Side-chain replacements in a minibinder against Pam3 gp18

The target was the cyanophage baseplate Pam3 plug gp18 domain-containing protein.

Target sequence: MGEVIPIPNERATERRPIHIEFTPRAFPGNRIAARLDYNAVMDRWTVELEHVNRGYRITKSVATPYRPYEYLPWFVCYFADPSGKATEITPDNLGDDMKLFLVPGPSGKSPEDD

Starting binder sequence: MEELIRKAKDRGVKPPVAALFLSMLKLYGVKPEKYSKYVDLLIAHMKRGGSFEELLEYIRAQQ

Modelled complex:
């Protein structure tokens, strides 16, 4: 199945910028960076995902729970509480109940095929 | 799909969760005629305290 990208909840509770780089287990040789920033005016997190190997940004937007961020055909990311109880991303739940999942997409198609 | 999201809501599955679930079914290539069956499974699974992500993994493996 997919994997949980390890967002440090302790840093999220402090509303500090979060930067993590990881290699998805399903796609060895692919390096993904996630940058999360808290916007105190909006009381919202923003998320930026980057494909480090290719040097391009996958997404930059307000972090929205239960919204697929697609990097097809290889994988999709989404923020979600697996219990389905939380419907908002907060500093208290980001990286705790509110997890960032990376799941495989369909095979045989890549954004790079352009 | 709005009808299936409303069905799930009436049975305790929040609309954003149901919407993500249906989006992922489409991504996995699940045929639309099966969506109602899988939404019923989602409702039952979450009533038992199961995670919707576990059910999505099961469904993906069937494809």
């Amino acid at each position: 199945m997919g994997e949980v990208i390890p967002i440090p909840n302790e840093r999220a509770t402090e509303r500090r910028p979060i930067h993590i780089e990881f290699t998805p287990r399903a796609f060895p040789g692919n390096r993904i960076a996630a940058r999360l920033d808290y916007n105190a005016v909006m009381d919202r997190w923003t998320v930026e995902l980057e494909h480090v190997n290719r040097g391009y940004r996958i997404t930059k937007s307000v972090a929205t729970p239960y919204r697929p961020y697609e990097y097809l055909p290889w994988f999709v990311c989404y923020f979600a509480d697996p219990s389905g109880k939380a419907t908002e991303i907060t500093p208290d739940n980001l990286g705790d109940d509110m997890k960032l999942f990376l799941v495989p997409g369909p095979s045989g198609k890549s954004p790079e095929d352009d | 799909m709005e009808e299936l999201i409303r069905k799930a809501k009436d049975r305790g599955v929040k609309p954003p969760v149901a919407a993500l679930f249906l989006s992922m079914l489409k991504l996995y290539g699940v045929k639309p005629e099966k969506y109602s069956k899988y939404v019923d499974l989602l409702i039952a699974h979450m009533k038992r305290g199961g995670s919707f992500e576990e059910l999505l993994e099961y469904i993906r493996a069937q494809q």

Nothing was measured in the laboratory; all structures and effects on binding were predicted by a model.

The first variant combined Leu56→Val and Arg60→Lys in the binder's fourth helix, where Leu56 grazed the target's Tyr78 and Arg60 rested against its Met1. Predicted affinity fell. Val56 still grazed Tyr78, but Lys60 only brushed target Pro104, and binder Phe52 lost its packing against target Tyr66, Ala80 and Pro82. The shorter side chains may have let the helix shift, though neither could be blamed alone.

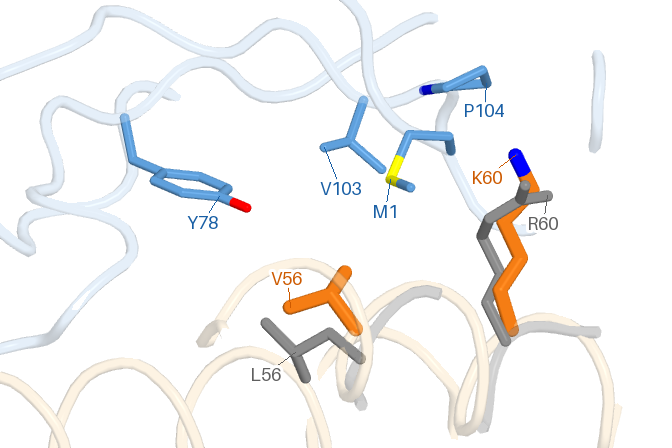
Leu56→Val and Arg60→Lys, with old side chains in gray, new ones in orange, and target Met1, Tyr78, Val103 and Pro104 in blue. Each close-up shows one of several predicted models, with close polar atoms joined by dashes; the text follows the consensus of the predictions, so the two can differ.

Glu57→Arg and Arg60→Met replaced two residues of the same helix that both lay against target Met1. By the model, binding was about as likely as before, and the starting design remained the parent sequence. Arg57 kept the Met1 contact and Met60 found no lasting partner, while binder Tyr28 gained a hydrogen bond to the backbone of target Pro104. Gains and losses may have cancelled.

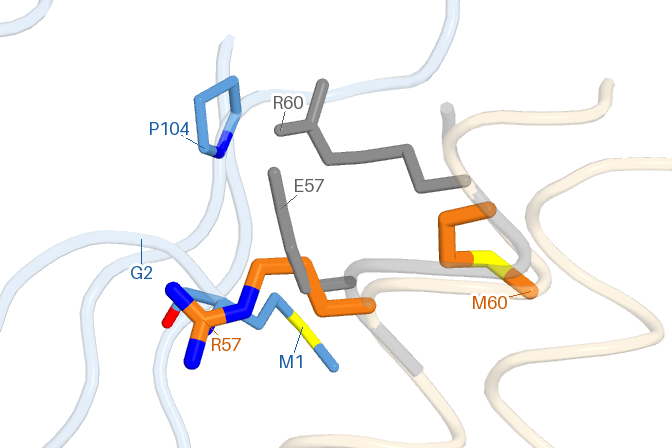
Glu57→Arg and Arg60→Met beside target Met1, Gly2 and Pro104.

In the second helix, Leu20→Val changed a residue nestled among target Tyr66, Pro68 and Tyr78. Predicted affinity fell sharply, and the model could no longer place the binder reliably. Valine, shorter and branched close to the backbone, probably could not fill the space between these rings.

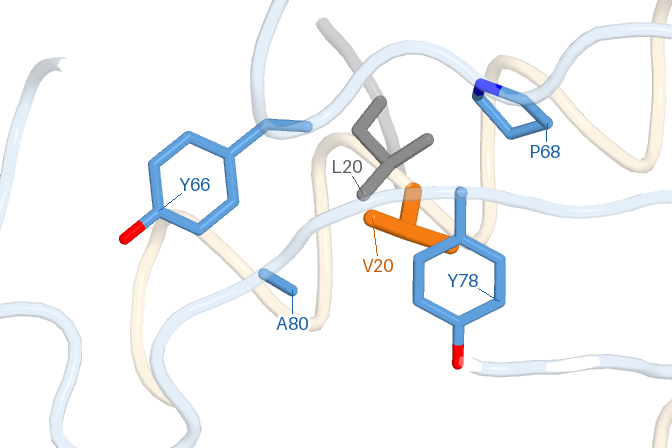
Leu20→Val with target Tyr66, Pro68, Tyr78 and Ala80.

Leu20→Ser put a small polar residue where leucine had met the same rings. This variant was far less likely to bind, by the model. No dependable arrangement of the complex emerged, consistent with a site that needed nonpolar bulk.

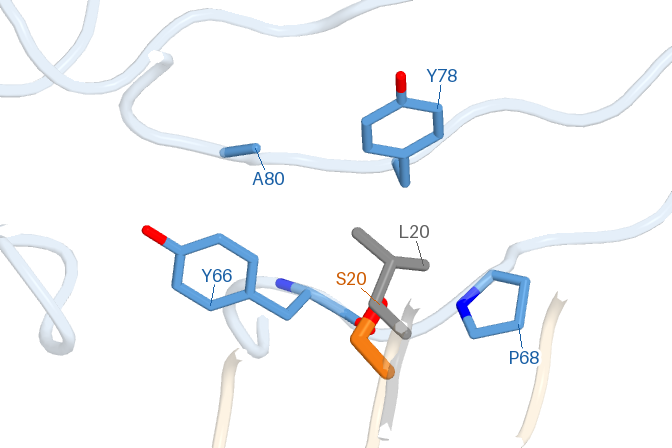
Leu20→Ser with target Tyr66, Pro68, Tyr78 and Ala80.

Ser36→Ala and Met46→Phe came together in the third helix. Ser36 had no persistent contact with the target, and Met46 skimmed the target loop of Pro82, Ser83 and Gly84. Predicted affinity declined. Ala36 remained out of contact, Phe46 settled against Ser83, and binder Phe52 reached target Tyr78. These added contacts did not explain the decline.

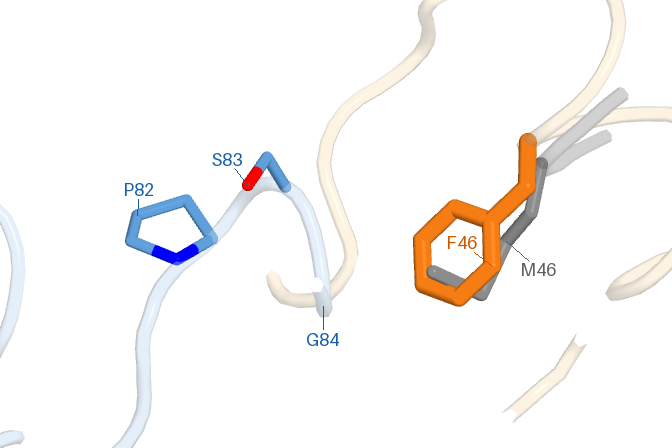
Met46→Phe beside target Pro82, Ser83 and Gly84.

Met46→Trp, made alone, exchanged the methionine skimming that loop for an indole ring. The model judged binding less likely. Trp46 only brushed target Pro82, while binder Lys14 lost both its hydrogen bond to the backbone of target Lys85 and its contact with target Thr87. The bulky ring probably nudged the binder into a different position along the loop.

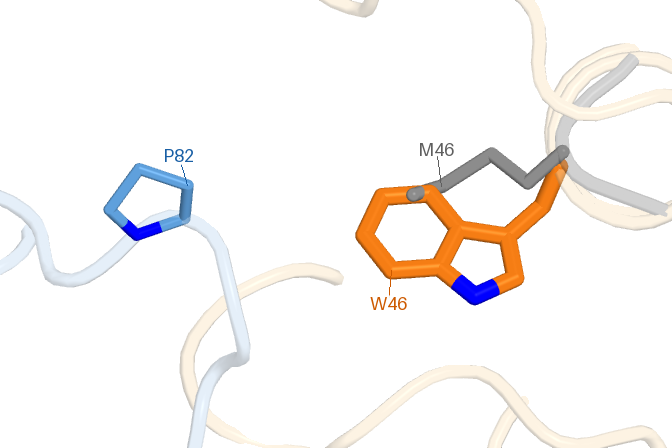
Met46→Trp near target Pro82, with the parent binder superimposed on the variant's pose.

The next variant paired Pro16→Ile in the second helix with Glu53→Val in the fourth. Pro16 had touched target Tyr66, and Glu53 target Phe101. Predicted affinity rose, and this variant became the parent sequence. Ile16 stayed on Tyr66, Val53 met target Tyr78 and Pro82 as well as Phe101, and binder Tyr28 formed a hydrogen bond to the backbone of target Pro104. A nonpolar side chain plausibly suited the rings facing position 53 better than a carboxylate, although the two replacements were never tested separately.

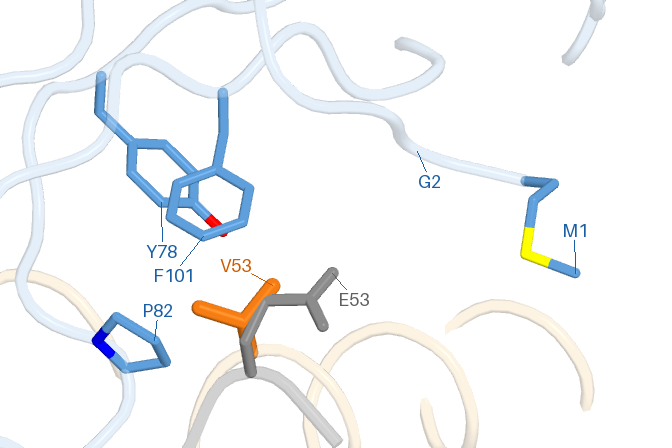
Glu53→Val with target Tyr78, Pro82 and Phe101.

Phe52→Pro altered the start of the fourth helix, where phenylalanine lay against target Tyr66, Ala80 and Pro82 and shared a backbone hydrogen bond with Pro82. Predicted affinity scarcely moved, and the replacement was not kept. Pro52, which has no amide hydrogen to donate, lost that bond and touched target Gly84 instead. Binder Ser51 formed its own hydrogen bond to the Pro82 backbone, which may have compensated.

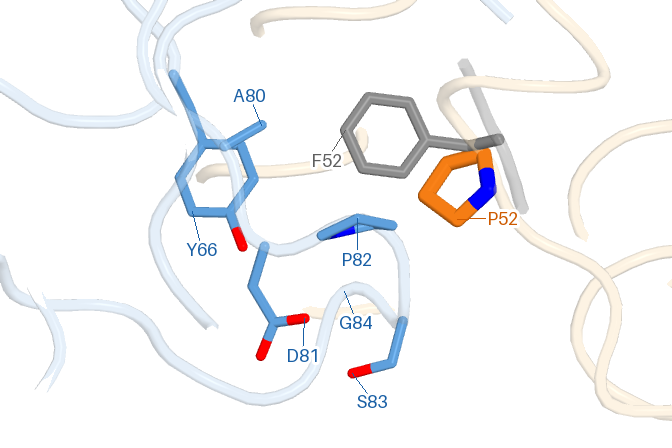
Phe52→Pro with target Tyr66, Ala80, Pro82 and Gly84.

Val53→Tyr enlarged the residue seated against target Tyr78, Pro82 and Phe101. The result was a large fall in predicted affinity. Tyr53 retained Phe101 but left Tyr78 and Pro82, hydrogen bonding to the backbone of target Gly2, and binder Phe52 came away from target Tyr66 and Ala80. The ring was probably too large for the space valine had occupied.

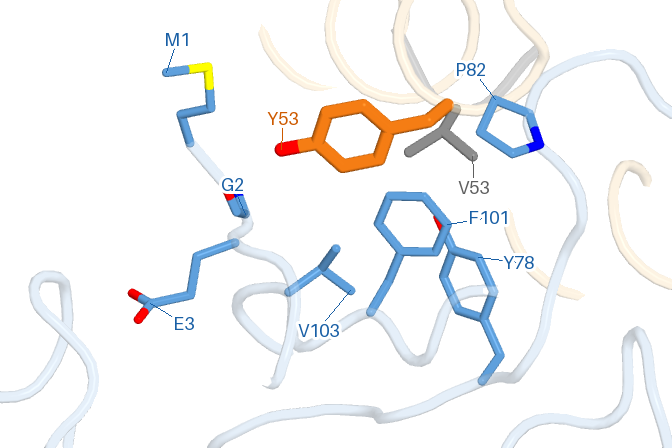
Val53→Tyr with target Gly2, Tyr78, Pro82 and Phe101.

Leu20→Phe brought an aromatic ring to leucine's place among target Tyr66, Pro68 and Tyr78. The modelled likelihood of binding held steady, so the parent sequence stood. Phe20 kept those partners and added target Arg67, but binder Met24 left target Val76 and binder Tyr28 lost its hydrogen bond. The site appeared to accept extra nonpolar bulk without net benefit.

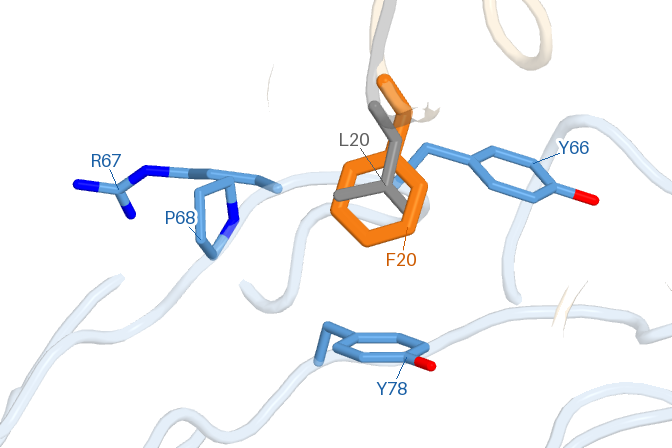
Leu20→Phe with target Tyr66, Arg67, Pro68 and Tyr78.

Leu56→Lys and Glu57→Asn were made together. In the parent sequence, Leu56 lightly touched target Tyr78, while Glu57 lay on target Met1 and hydrogen bonded to the backbone of target Gly2. By the model, binding became far less likely, and the binder's placement was uncertain. A charge near an aromatic surface, disturbed packing within the binder or the loss of glutamate's contacts could each have contributed.

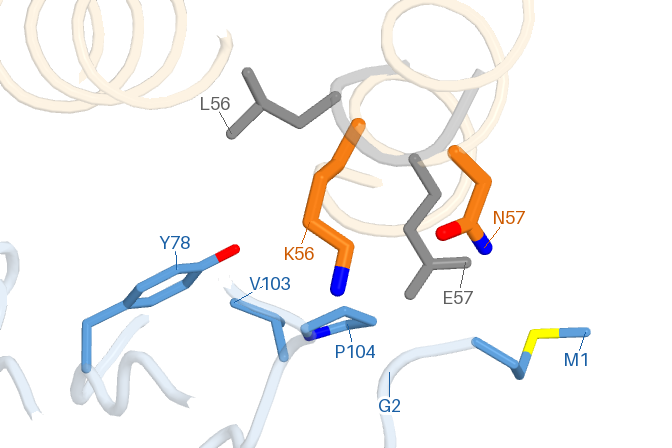
Leu56→Lys and Glu57→Asn near target Met1, Gly2 and Tyr78, with the variant superimposed on the parent's pose.

Leu20→Tyr replaced the leucine facing target Tyr66, Pro68 and Tyr78 with a phenolic side chain. Predicted affinity dropped steeply. Tyr20 touched the same residues as Phe20 had, while binder Met24 and Leu27 parted from target Val76 and Leu72, respectively. Since phenylalanine had been tolerated, the hydroxyl was the likely cause, perhaps through crowding or burial without a hydrogen-bonding partner.

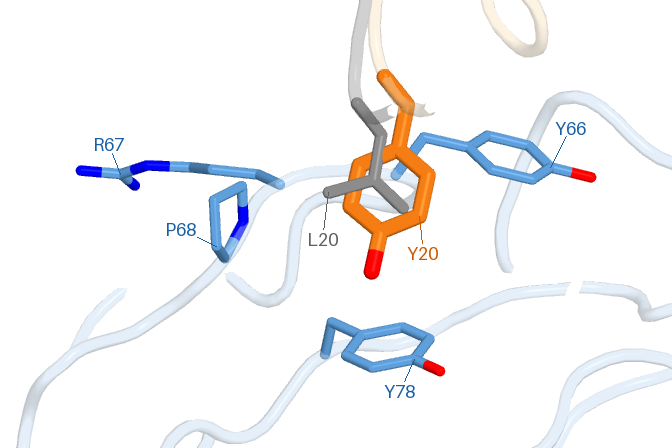
Leu20→Tyr with target Tyr66, Arg67, Pro68 and Tyr78.

Phe52→Thr exchanged the ring lying on target Tyr66, Ala80 and Pro82 for a small polar group. Predicted affinity was essentially unchanged, and the parent sequence was retained. Thr52 gave up the packing but preserved the backbone hydrogen bond with Pro82, suggesting that the ring had contributed little on balance.

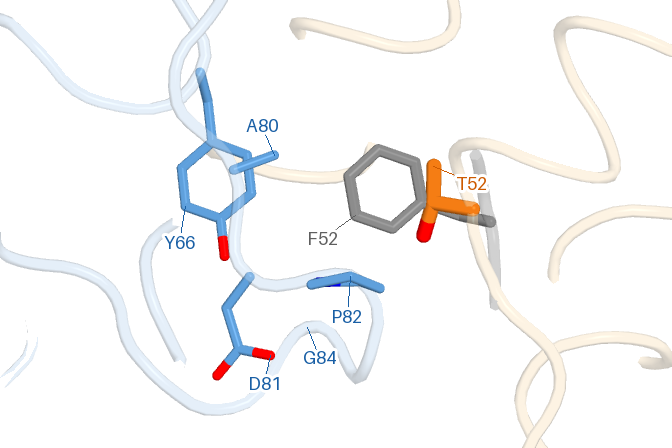
Phe52→Thr with target Tyr66, Ala80 and Pro82.

Leu20→Val was then made in the parent sequence carrying Ile16 and Val53, where leucine still met target Tyr66, Pro68 and Tyr78. The variant was much less likely to bind, by the model, and had no well-defined position on the target. The gain made elsewhere apparently could not offset a short side chain here.

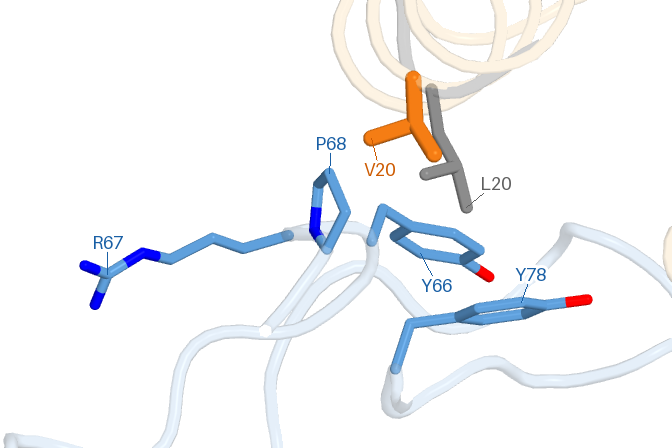
Leu20→Val with target Tyr66, Arg67, Pro68 and Tyr78.

Phe52→Leu put an aliphatic side chain in place of the ring on target Tyr66, Ala80 and Pro82. The model found this variant more likely to bind, and it became the parent sequence. Leu52 no longer lay against Ala80 but kept Tyr66, Pro82 and the backbone hydrogen bond. It may have fitted more easily than phenylalanine while supplying packing that threonine and proline lacked.

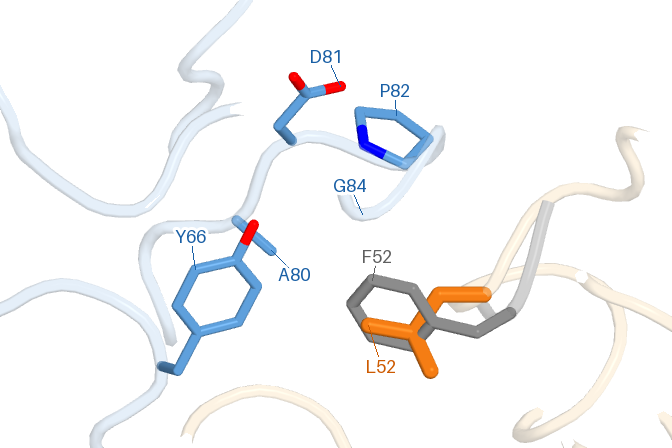
Phe52→Leu with target Tyr66, Ala80 and Pro82.

Met46→Leu changed a third-helix residue that by then rested on target Ser83. Predicted affinity stayed about level, and methionine was kept. Leu46 only skimmed target Pro82 and Ser83, and binder Lys14 lost its hydrogen bond to target Lys85, which suggested that this bond was not essential.

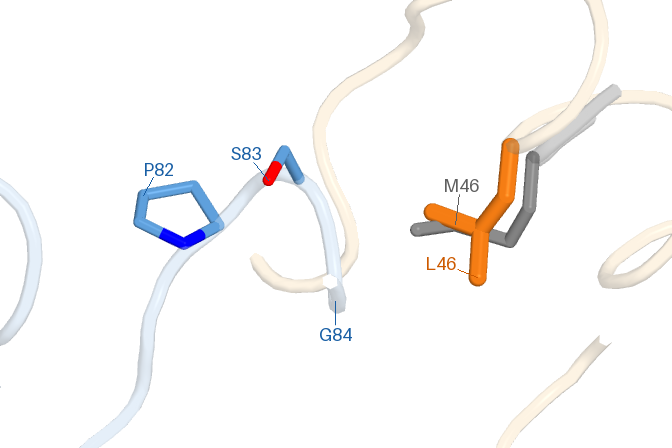
Met46→Leu beside target Pro82, Ser83 and Gly84.

The best design overall carried Pro16→Ile, Phe52→Leu and Glu53→Val. By the model, it was far more likely to bind than the starting design, and its interface was predicted with confidence.

Final binder sequence: MEELIRKAKDRGVKPIVAALFLSMLKLYGVKPEKYSKYVDLLIAHMKRGGSLVELLEYIRAQQ

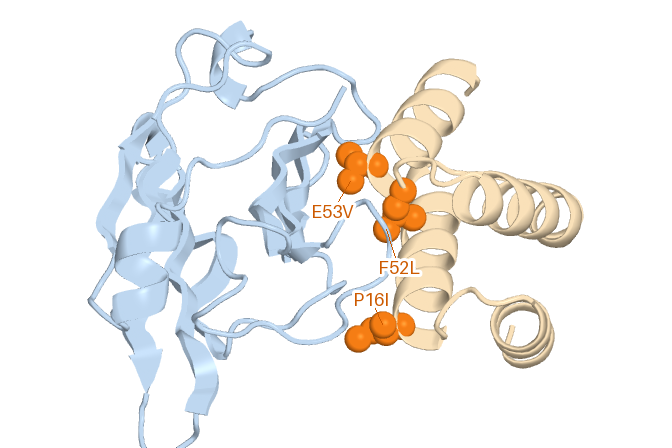
The whole final complex, with the target in pale blue, the binder in pale orange and side chains that differ from the start as orange spheres.

The predictions favored a binder that covered the target's Tyr66, Pro68, Tyr78, Pro82 and Phe101 with nonpolar side chains of matching size. Binder position 20 called for leucine or phenylalanine. Position 52 did best with leucine, its backbone hydrogen bonded to target Pro82, and position 53 with valine, introduced alongside isoleucine at 16. Binder Val17, Met24 and Leu27 extended this nonpolar face, and Lys14, Tyr28 and Glu57 bordered it with hydrogen bonds to the target backbone, though none of these was varied alone.

The predictions argued against valine, serine or tyrosine at binder position 20, tyrosine at 53 and tryptophan at 46, where methionine or leucine sufficed. Less certainly, because the evidence came from paired replacements, they also favored keeping Leu56 and avoiding phenylalanine at 46.